The starting design is a 125-residue nanobody modelled against a eukaryotic Tse2 ADP-ribosyltransferase toxin domain-containing protein. All structures and binding effects here are computed estimates that experiments would need to confirm.

Target sequence, possibly one domain of the protein: MSLVKRFNIFPRTLYRVQPKIAVNLRNYETQMALGRTSYDLKTVNGLVMPAVGEEFIGPNGMSLRPATDKMIGILKEFKGEPRVYAMLEGSPVPAGLVVLHEHSDHYSLQTSEPITLDALNAKMTEFLKTIPSQTREQFFAQMADEDDQDN

Starting binder: QVQLQESGGGLVQAGGSLRLSCTTSGFPAAFLSVSWFRQAPGEEREFVGAITGNRNSTDYADSVKGRFTISRDNAKNTFYLQMNSLKTEDTAVYYCAASRRLRLVSREESRYKYWGQGTQVTVSS

The predicted pose of the binder on its target:
Amino acid sequence: MSLVKRFNIFPRTLYRVQPKIAVNLRNYETQMALGRTSYDLKTVNGLVMPAVGEEFIGPNGMSLRPATDKMIGILKEFKGEPRVYAMLEGSPVPAGLVVLHEHSDHYSLQTSEPITLDALNAKMTEFLKTIPSQTREQFFAQMADEDDQDN
Amino acid sequence: QVQLQESGGGLVQAGGSLRLSCTTSGFPAAFLSVSWFRQAPGEEREFVGAITGNRNSTDYADSVKGRFTISRDNAKNTFYLQMNSLKTEDTAVYYCAASRRLRLVSREESRYKYWGQGTQVTVSS
Repeated sequence: MSLVKRFNIFPRTLYRVQPKIAVNLRNYETQMALGRTSYDLKTVNGLVMPAVGEEFIGPNGMSLRPATDKMIGILKEFKGEPRVYAMLEGSPVPAGLVVLHEHSDHYSLQTSEPITLDALNAKMTEFLKTIPSQTREQFFAQMADEDDQDN
Repeated sequence: QVQLQESGGGLVQAGGSLRLSCTTSGFPAAFLSVSWFRQAPGEEREFVGAITGNRNSTDYADSVKGRFTISRDNAKNTFYLQMNSLKTEDTAVYYCAASRRLRLVSREESRYKYWGQGTQVTVSS
């Protein structure tokens, strides 16, 4: 059983792959009504609640990944022209948000306090506007350079 | 690939200030690690300073520490070398060099794959 770790500073460089700048996290109830099995969070009385336990009990925010083979696979299979947003190691996590290391190479950016889904999406969208991004092709070029040399 | 163009060199009196620019293209500046080197006539090229993709990580040669500052403007794809309290010993051709690695801070010129053609700085007494 893996324990969740929480960070107010990005503990390593983490990436978010999205086709557009706007964050639209998928609410569990809405996804179930559409007959889907995947979701990003649940709400309680219209609010996204901060995760407070020491164990992972399900998605509760924006999925983030380090630059791994799984990340590369996600990018190769991504339809269209995604942007790869980079949250650099050592940079501060915005106020009202927290980073969780949930299991293996999966991290998430989550709320640290009760908030509506619309407000959370807006807060995360404004955050993405403040950080660097690159095309899929630029990401692969950077990864090739990183792989060719030790630091 | 990544292309670099230095500008802002010139003639300046000792004690004066000058700002060099390194304009980059072919890759987003936010994902470049950049270093400045300089070479005086008859001398080997020497490290001046470096800045990484982490904008708070810098390194400077002892001879310029406290007088020179490296910065960047990612929106303009430009890196700067602000040179204050210039000395005649600062006379050299100044080069910017880049790597597509996010966290490269190195004084070794071989670690930087892309280079500009240089800009002359002459400090007169």

Numbering is sequential along each chain and follows no antibody scheme. In the binder's CDR1 loop, Phe27 and Pro28 rest against target Gln138, while Ala30 and Phe31 cover the surface around target Pro132. In CDR3, Arg100, Arg101 and Arg103 form salt bridges with target Asp145, Glu146 and Glu89 respectively, and binder Leu102 lies against target Gln142. Each candidate is made from the incumbent, the best design so far.

## Candidate 1

With tyrosine in place of Asn54 and alanine in place of Arg111, the prediction is a loss in affinity. Asn54, in CDR2, only grazes target Glu89, while Arg111 hydrogen-bonds to the backbone of target Asp150. Alanine's side chain cannot make that bond, but with no reliable model of the complex, the cause stays open.

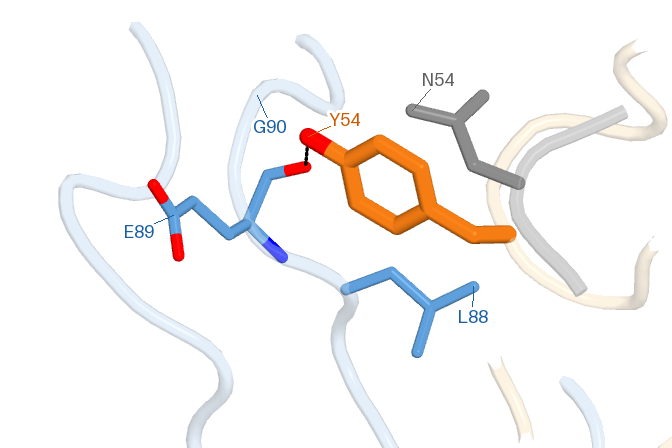
Tyrosine (orange) in place of Asn54 (gray), with target Leu88, Glu89 and Gly90 (blue). In every panel, a dashed line is a polar contact in that particular model; the text counts only contacts that most of the models share.

## Candidate 2

For histidine in place of Arg100 and lysine in place of Arg111, computed binding is weakened relative to the incumbent. Arg100 lies along a target helix at Ala141 and Asp145. Histidine, shorter and mostly neutral, probably gives up the salt bridge there, though the candidate's placement is too uncertain to tell.

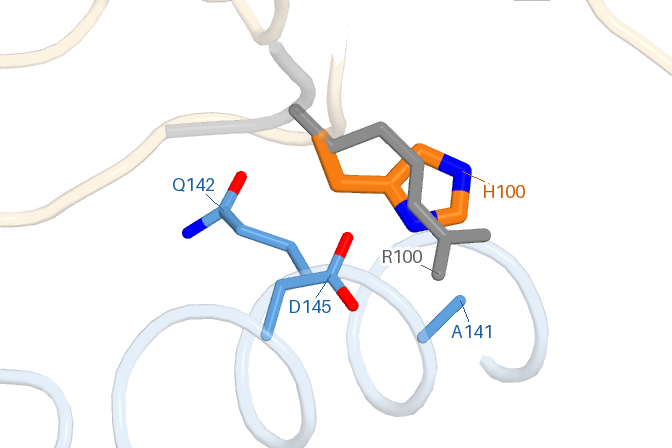
Histidine in place of Arg100, with target Ala141, Gln142 and Asp145.

## Candidate 3

Against the incumbent, alanine in place of Gly53 with lysine in place of Arg111 holds a large predicted advantage. Position 53 still only brushes target Leu88, and Lys111 trades the hydrogen bond for a glancing contact with target Gln149. The gains lie elsewhere: Phe31 reaches target Leu88, Asn54 settles against target Glu89, and Arg55 bonds to that glutamate backbone to backbone. Alanine may help seat CDR2, although neither edit is isolated. Both carry forward.

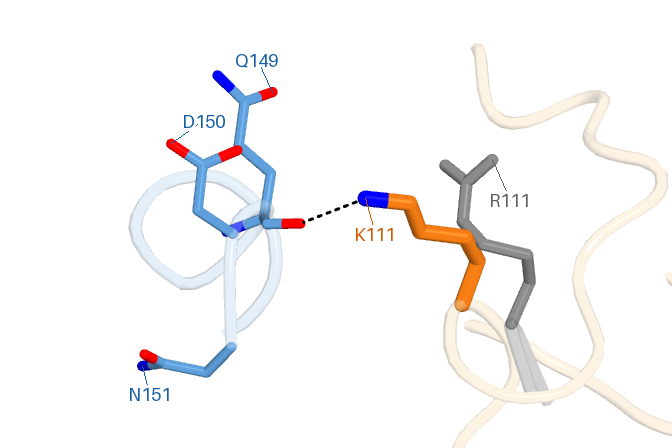
Lysine in place of Arg111, with target Gln149, Asp150 and Asn151.

## Candidate 4

Putting aspartate in place of Asn54 and threonine in place of Tyr114 compromises predicted affinity. Asn54 hydrogen-bonds to target Glu89, whereas aspartate sets a negative charge beside it, making repulsion a plausible cause. Thr114 also loses tyrosine's faint contact with target Asp145.

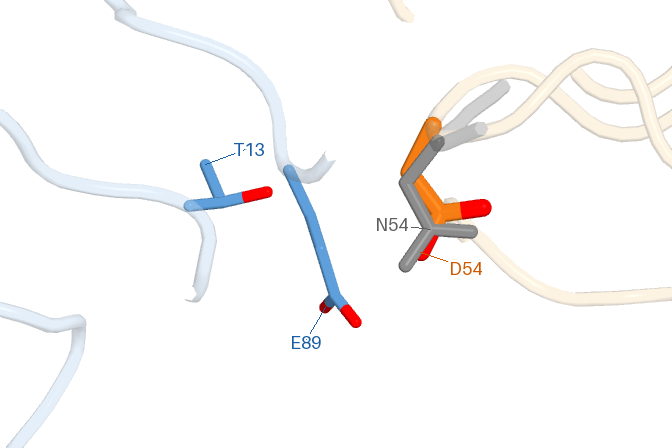
Aspartate in place of Asn54, with target Thr13 and Glu89.

## Candidate 5

Introduced alone, serine in place of Ala53 severely impairs modelled binding. Either residue merely skims target Leu88, yet the contacts that Phe31, Asn54 and Arg55 gain in candidate 3 disappear. The added hydroxyl may unsettle the loop, suggesting that a residue can matter by positioning its neighbours.

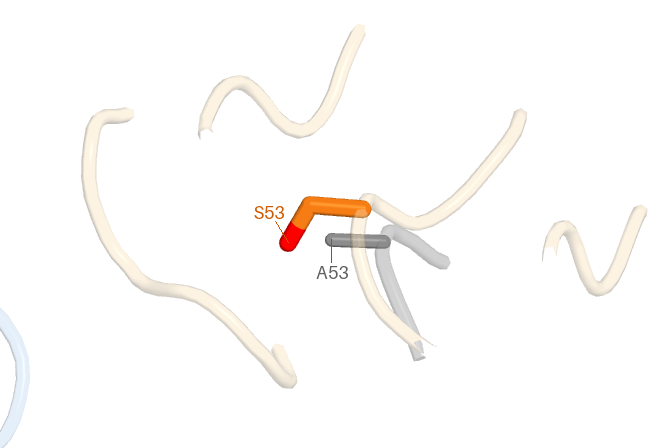
Serine in place of Ala53, with no target residue near enough to draw.

## Candidate 6

It would seem that phenylalanine in place of Asn54 leaves predicted affinity far lower. Its ring cannot replace asparagine's hydrogen bond to target Glu89 and may be too bulky here, as tyrosine may be in candidate 1. Neither yields a trustworthy bound structure.

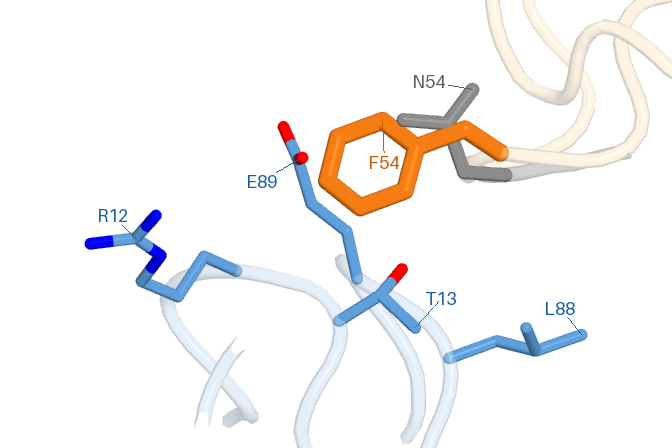
Phenylalanine in place of Asn54, overlaid on the incumbent's pose, with target Thr13, Leu88 and Glu89.

## Candidate 7

With methionine in place of Arg55 and histidine in place of Arg101, the prediction is essentially no change in affinity. Methionine keeps arginine's packing against target Glu89 and Gly90, without the salt bridge or backbone bond. His101 leaves target Asp145 and hydrogen-bonds to target Asp150 instead of Gln149. New contacts, including a salt bridge from Arg103 to target Asp150, may offset the losses. The incumbent stays.

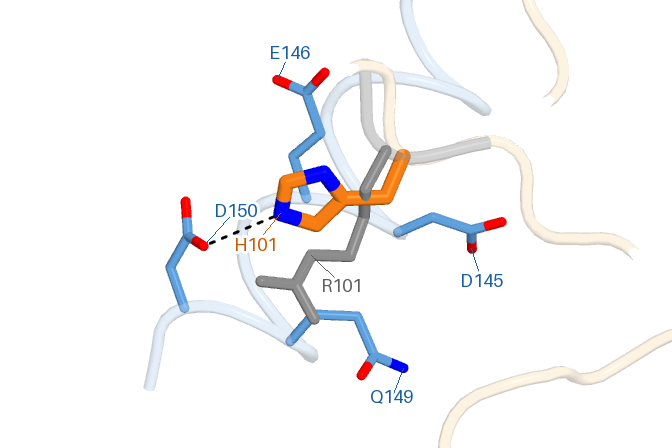
Histidine in place of Arg101, with target Asp145, Glu146, Gln149 and Asp150.

## Candidate 8

For leucine in place of Val105, computed binding is improved relative to the incumbent. Neither side chain at this CDR3 position keeps a lasting contact with the target, and Arg55 loses its backbone bond to target Glu89, so the contacts do not explain the gain. Leu105 carries forward.

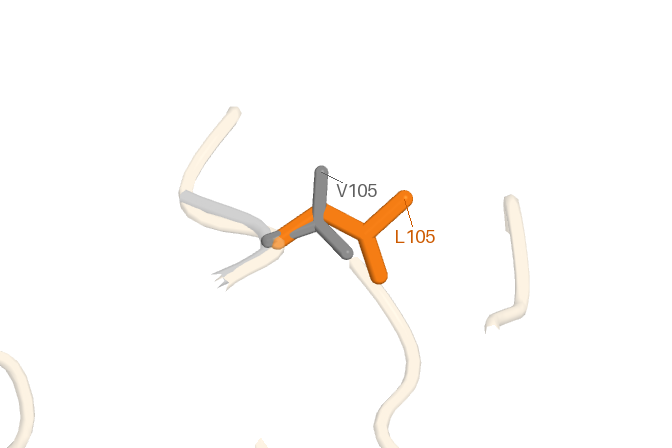
Leucine in place of Val105, with no target residue near enough to draw.

## Candidate 9

Against asparagine in place of Arg55 with phenylalanine in place of Arg100, the incumbent holds a large predicted advantage. The arginines pair with target Glu89 and Asp145 respectively. Removing both charges probably costs much of the attraction to this acidic surface, though no dependable pose emerges.

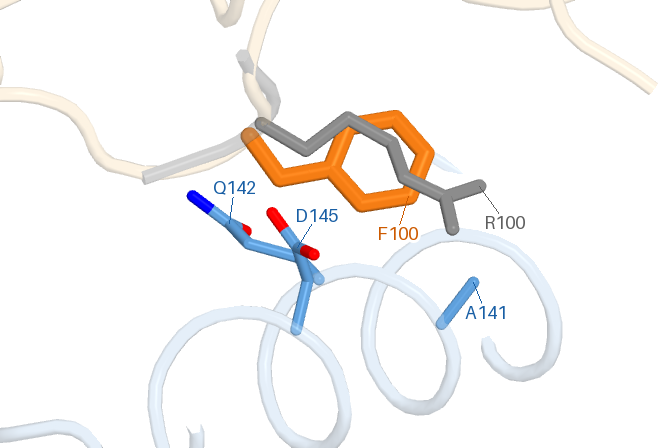
Phenylalanine in place of Arg100, with target Ala141, Gln142 and Asp145.

## Candidate 10

Putting tyrosine in place of Arg55 and glycine in place of Arg100 sharply compromises predicted affinity. Tyrosine preserves the packing and hydrogen-bonds to target Glu89, while glycine offers target Asp145 only a backbone hydrogen bond. These neutral contacts apparently cannot make up for the lost salt bridges and Arg100's packing along the helix.

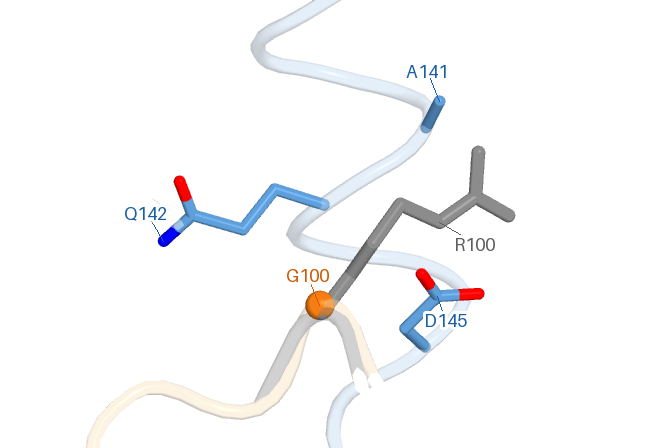
Glycine in place of Arg100, with target Ala141, Gln142 and Asp145.

## Candidate 11

Introduced together, tyrosine in place of Phe31 and asparagine in place of Arg55 impair modelled binding. Tyr31 keeps most of the ring's packing, leaving target Ser133 but hydrogen-bonding to the backbone of target Pro132. Asn55 loses hold of target Glu89 and Gly90, and Pro28 slips off target Gln138. Either edit could be responsible.

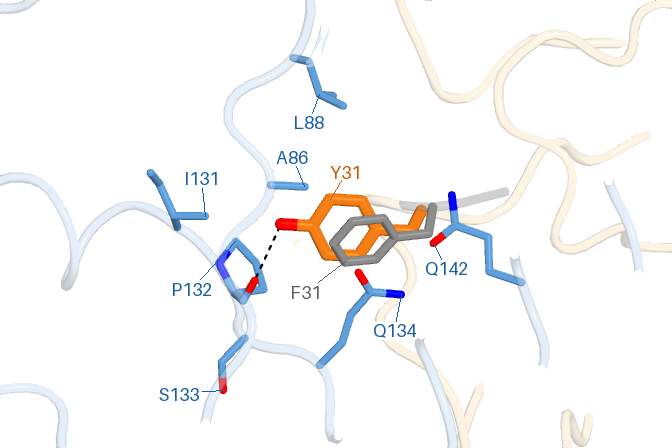
Tyrosine in place of Phe31, with target Ala86, Leu88 and Pro132 through Gln134.

## Candidate 12

It would seem that tyrosine in place of Phe27 and valine in place of Asn54 leave predicted affinity higher. Tyr27 stays against target Gln138 and adds hydrogen bonds to its backbone and to target Gln134. Val54 exchanges a hydrogen bond for packing against target Leu88 and Glu89, which may suit a compact, nonpolar side chain. Their contributions cannot be separated, and both carry forward.

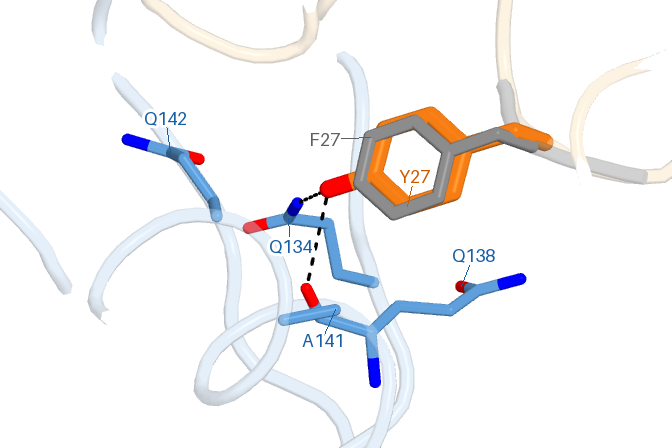
Tyrosine in place of Phe27, with target Gln134 and Gln138.

## Candidate 13

With histidine in place of Leu102 and tyrosine in place of Arg103, the prediction is a large loss in affinity. Leu102 rests on target Gln142 and makes a backbone hydrogen bond to target Glu146, while Arg103 pairs with target Glu89. Altered packing or lost charge could be the cause, but the new pose is unresolved.

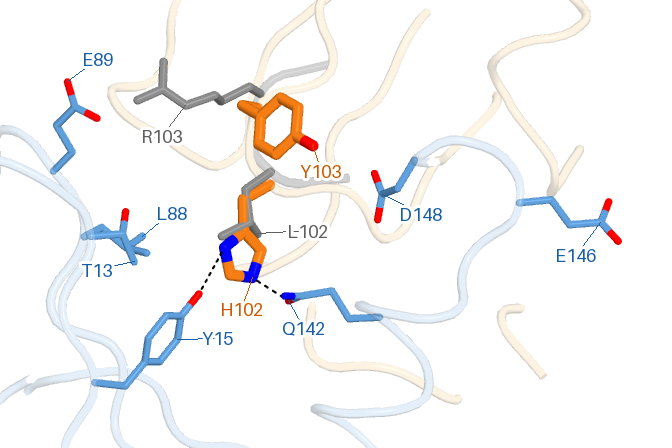
Histidine in place of Leu102 and tyrosine in place of Arg103, with target Glu89, Gln142 and Glu146.

## Candidate 14

For lysine in place of Arg101 and asparagine in place of Arg103, computed binding is greatly weakened relative to the incumbent. Arg101 lies across target Asp145, Glu146 and Gln149, and lysine keeps its charge, whereas asparagine cannot form Arg103's salt bridge. Suspicion falls on position 103, though the candidate cannot be placed reliably.

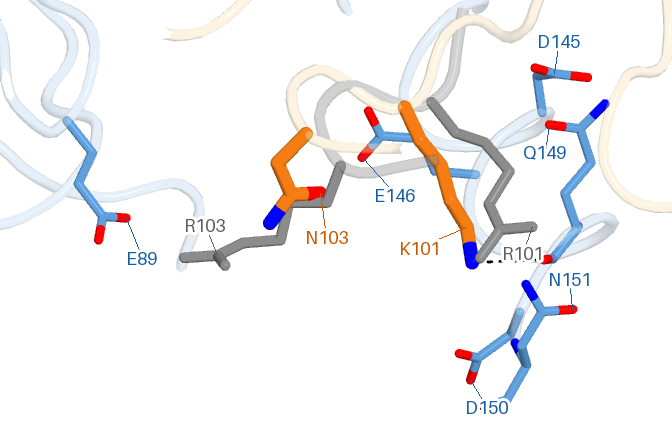
Lysine in place of Arg101 and asparagine in place of Arg103, with target Glu89, Asp145 and Glu146.

## Candidate 15

Against glycine in place of Arg55, the incumbent holds a large predicted advantage. The salt bridge to target Glu89 and packing on that loop vanish, and Val54 also parts from the glutamate. Since methionine is tolerated in candidate 7, albeit with another edit, a long side chain's packing may matter as well as charge.

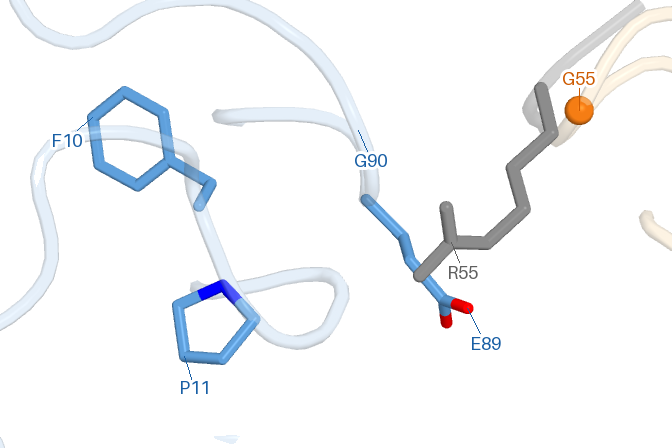
Glycine in place of Arg55, with target Glu89 and Gly90.

## Candidate 16

Putting asparagine in place of Arg55 and serine in place of Arg101 heavily compromises predicted affinity. The arginines reach target Glu89 and the helix around target Glu146 respectively. Short, neutral replacements probably lack both reach and attraction, although there is no convincing bound model to inspect.

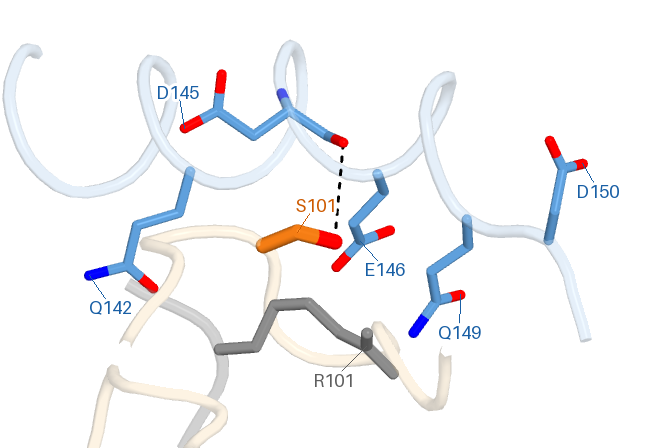
Serine in place of Arg101, with target Asp145, Glu146 and Gln149.

## Candidate 17

Introduced together, alanine in place of Pro28 and lysine in place of Arg101 impair modelled binding. Alanine loses proline's contact with target Gln138 and may loosen CDR1. Lysine stays against target Asp145 and Glu146, but swaps contact with target Gln149 for a hydrogen bond to the backbone of target Asp148. The loss cannot be assigned to either edit alone.

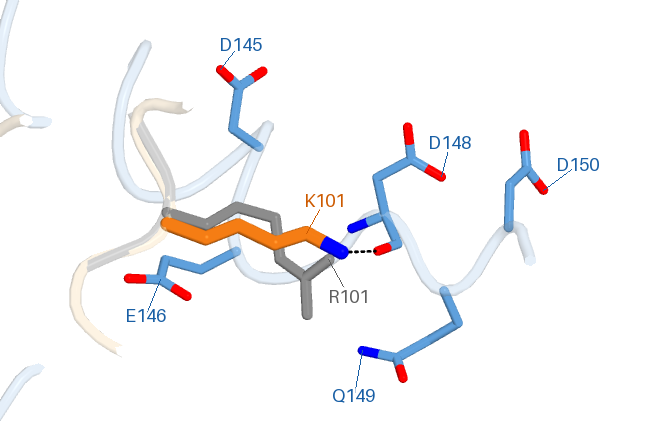
Lysine in place of Arg101, with target Asp145, Glu146, Asp148 and Gln149.

## What the predictions favor

Candidate 12 ranks highest, with predicted binding far better than the start and a confidently modelled interface. It differs from the start by Tyr27, Ala53, Val54, Leu105 and Lys111.

Final binder: QVQLQESGGGLVQAGGSLRLSCTTSGYPAAFLSVSWFRQAPGEEREFVGAITAVRNSTDYADSVKGRFTISRDNAKNTFYLQMNSLKTEDTAVYYCAASRRLRLLSREESKYKYWGQGTQVTVSS

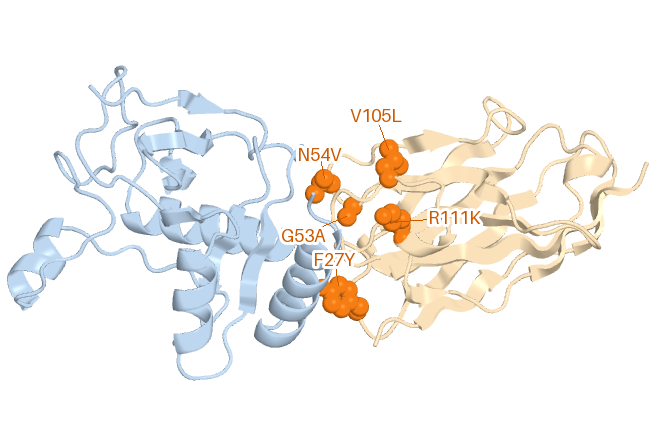
The final complex, with the target pale blue, the binder pale orange and side chains that differ from the start as orange spheres.

The predictions favor long, positive side chains facing the target's acidic patches. Binder Arg55 and Arg103 pair with target Glu89, while binder Arg100, Arg101 and Lys113 meet the helical stretch bearing target Asp145, Glu146 and Asp148.

Around these charges, they favor close packing from the binder: aromatic rings at 27 and 31, with the former able to hydrogen-bond, proline at 28, leucine at 102 and a compact, neutral residue at 54. Much of this evidence comes from paired edits. Single edits favor alanine over serine at 53 and leucine over valine at 105, despite little direct contact.

The changes to avoid are an aromatic ring or negative charge at 54, a short side chain at 55, and removal of the positive charge at 100 or 103.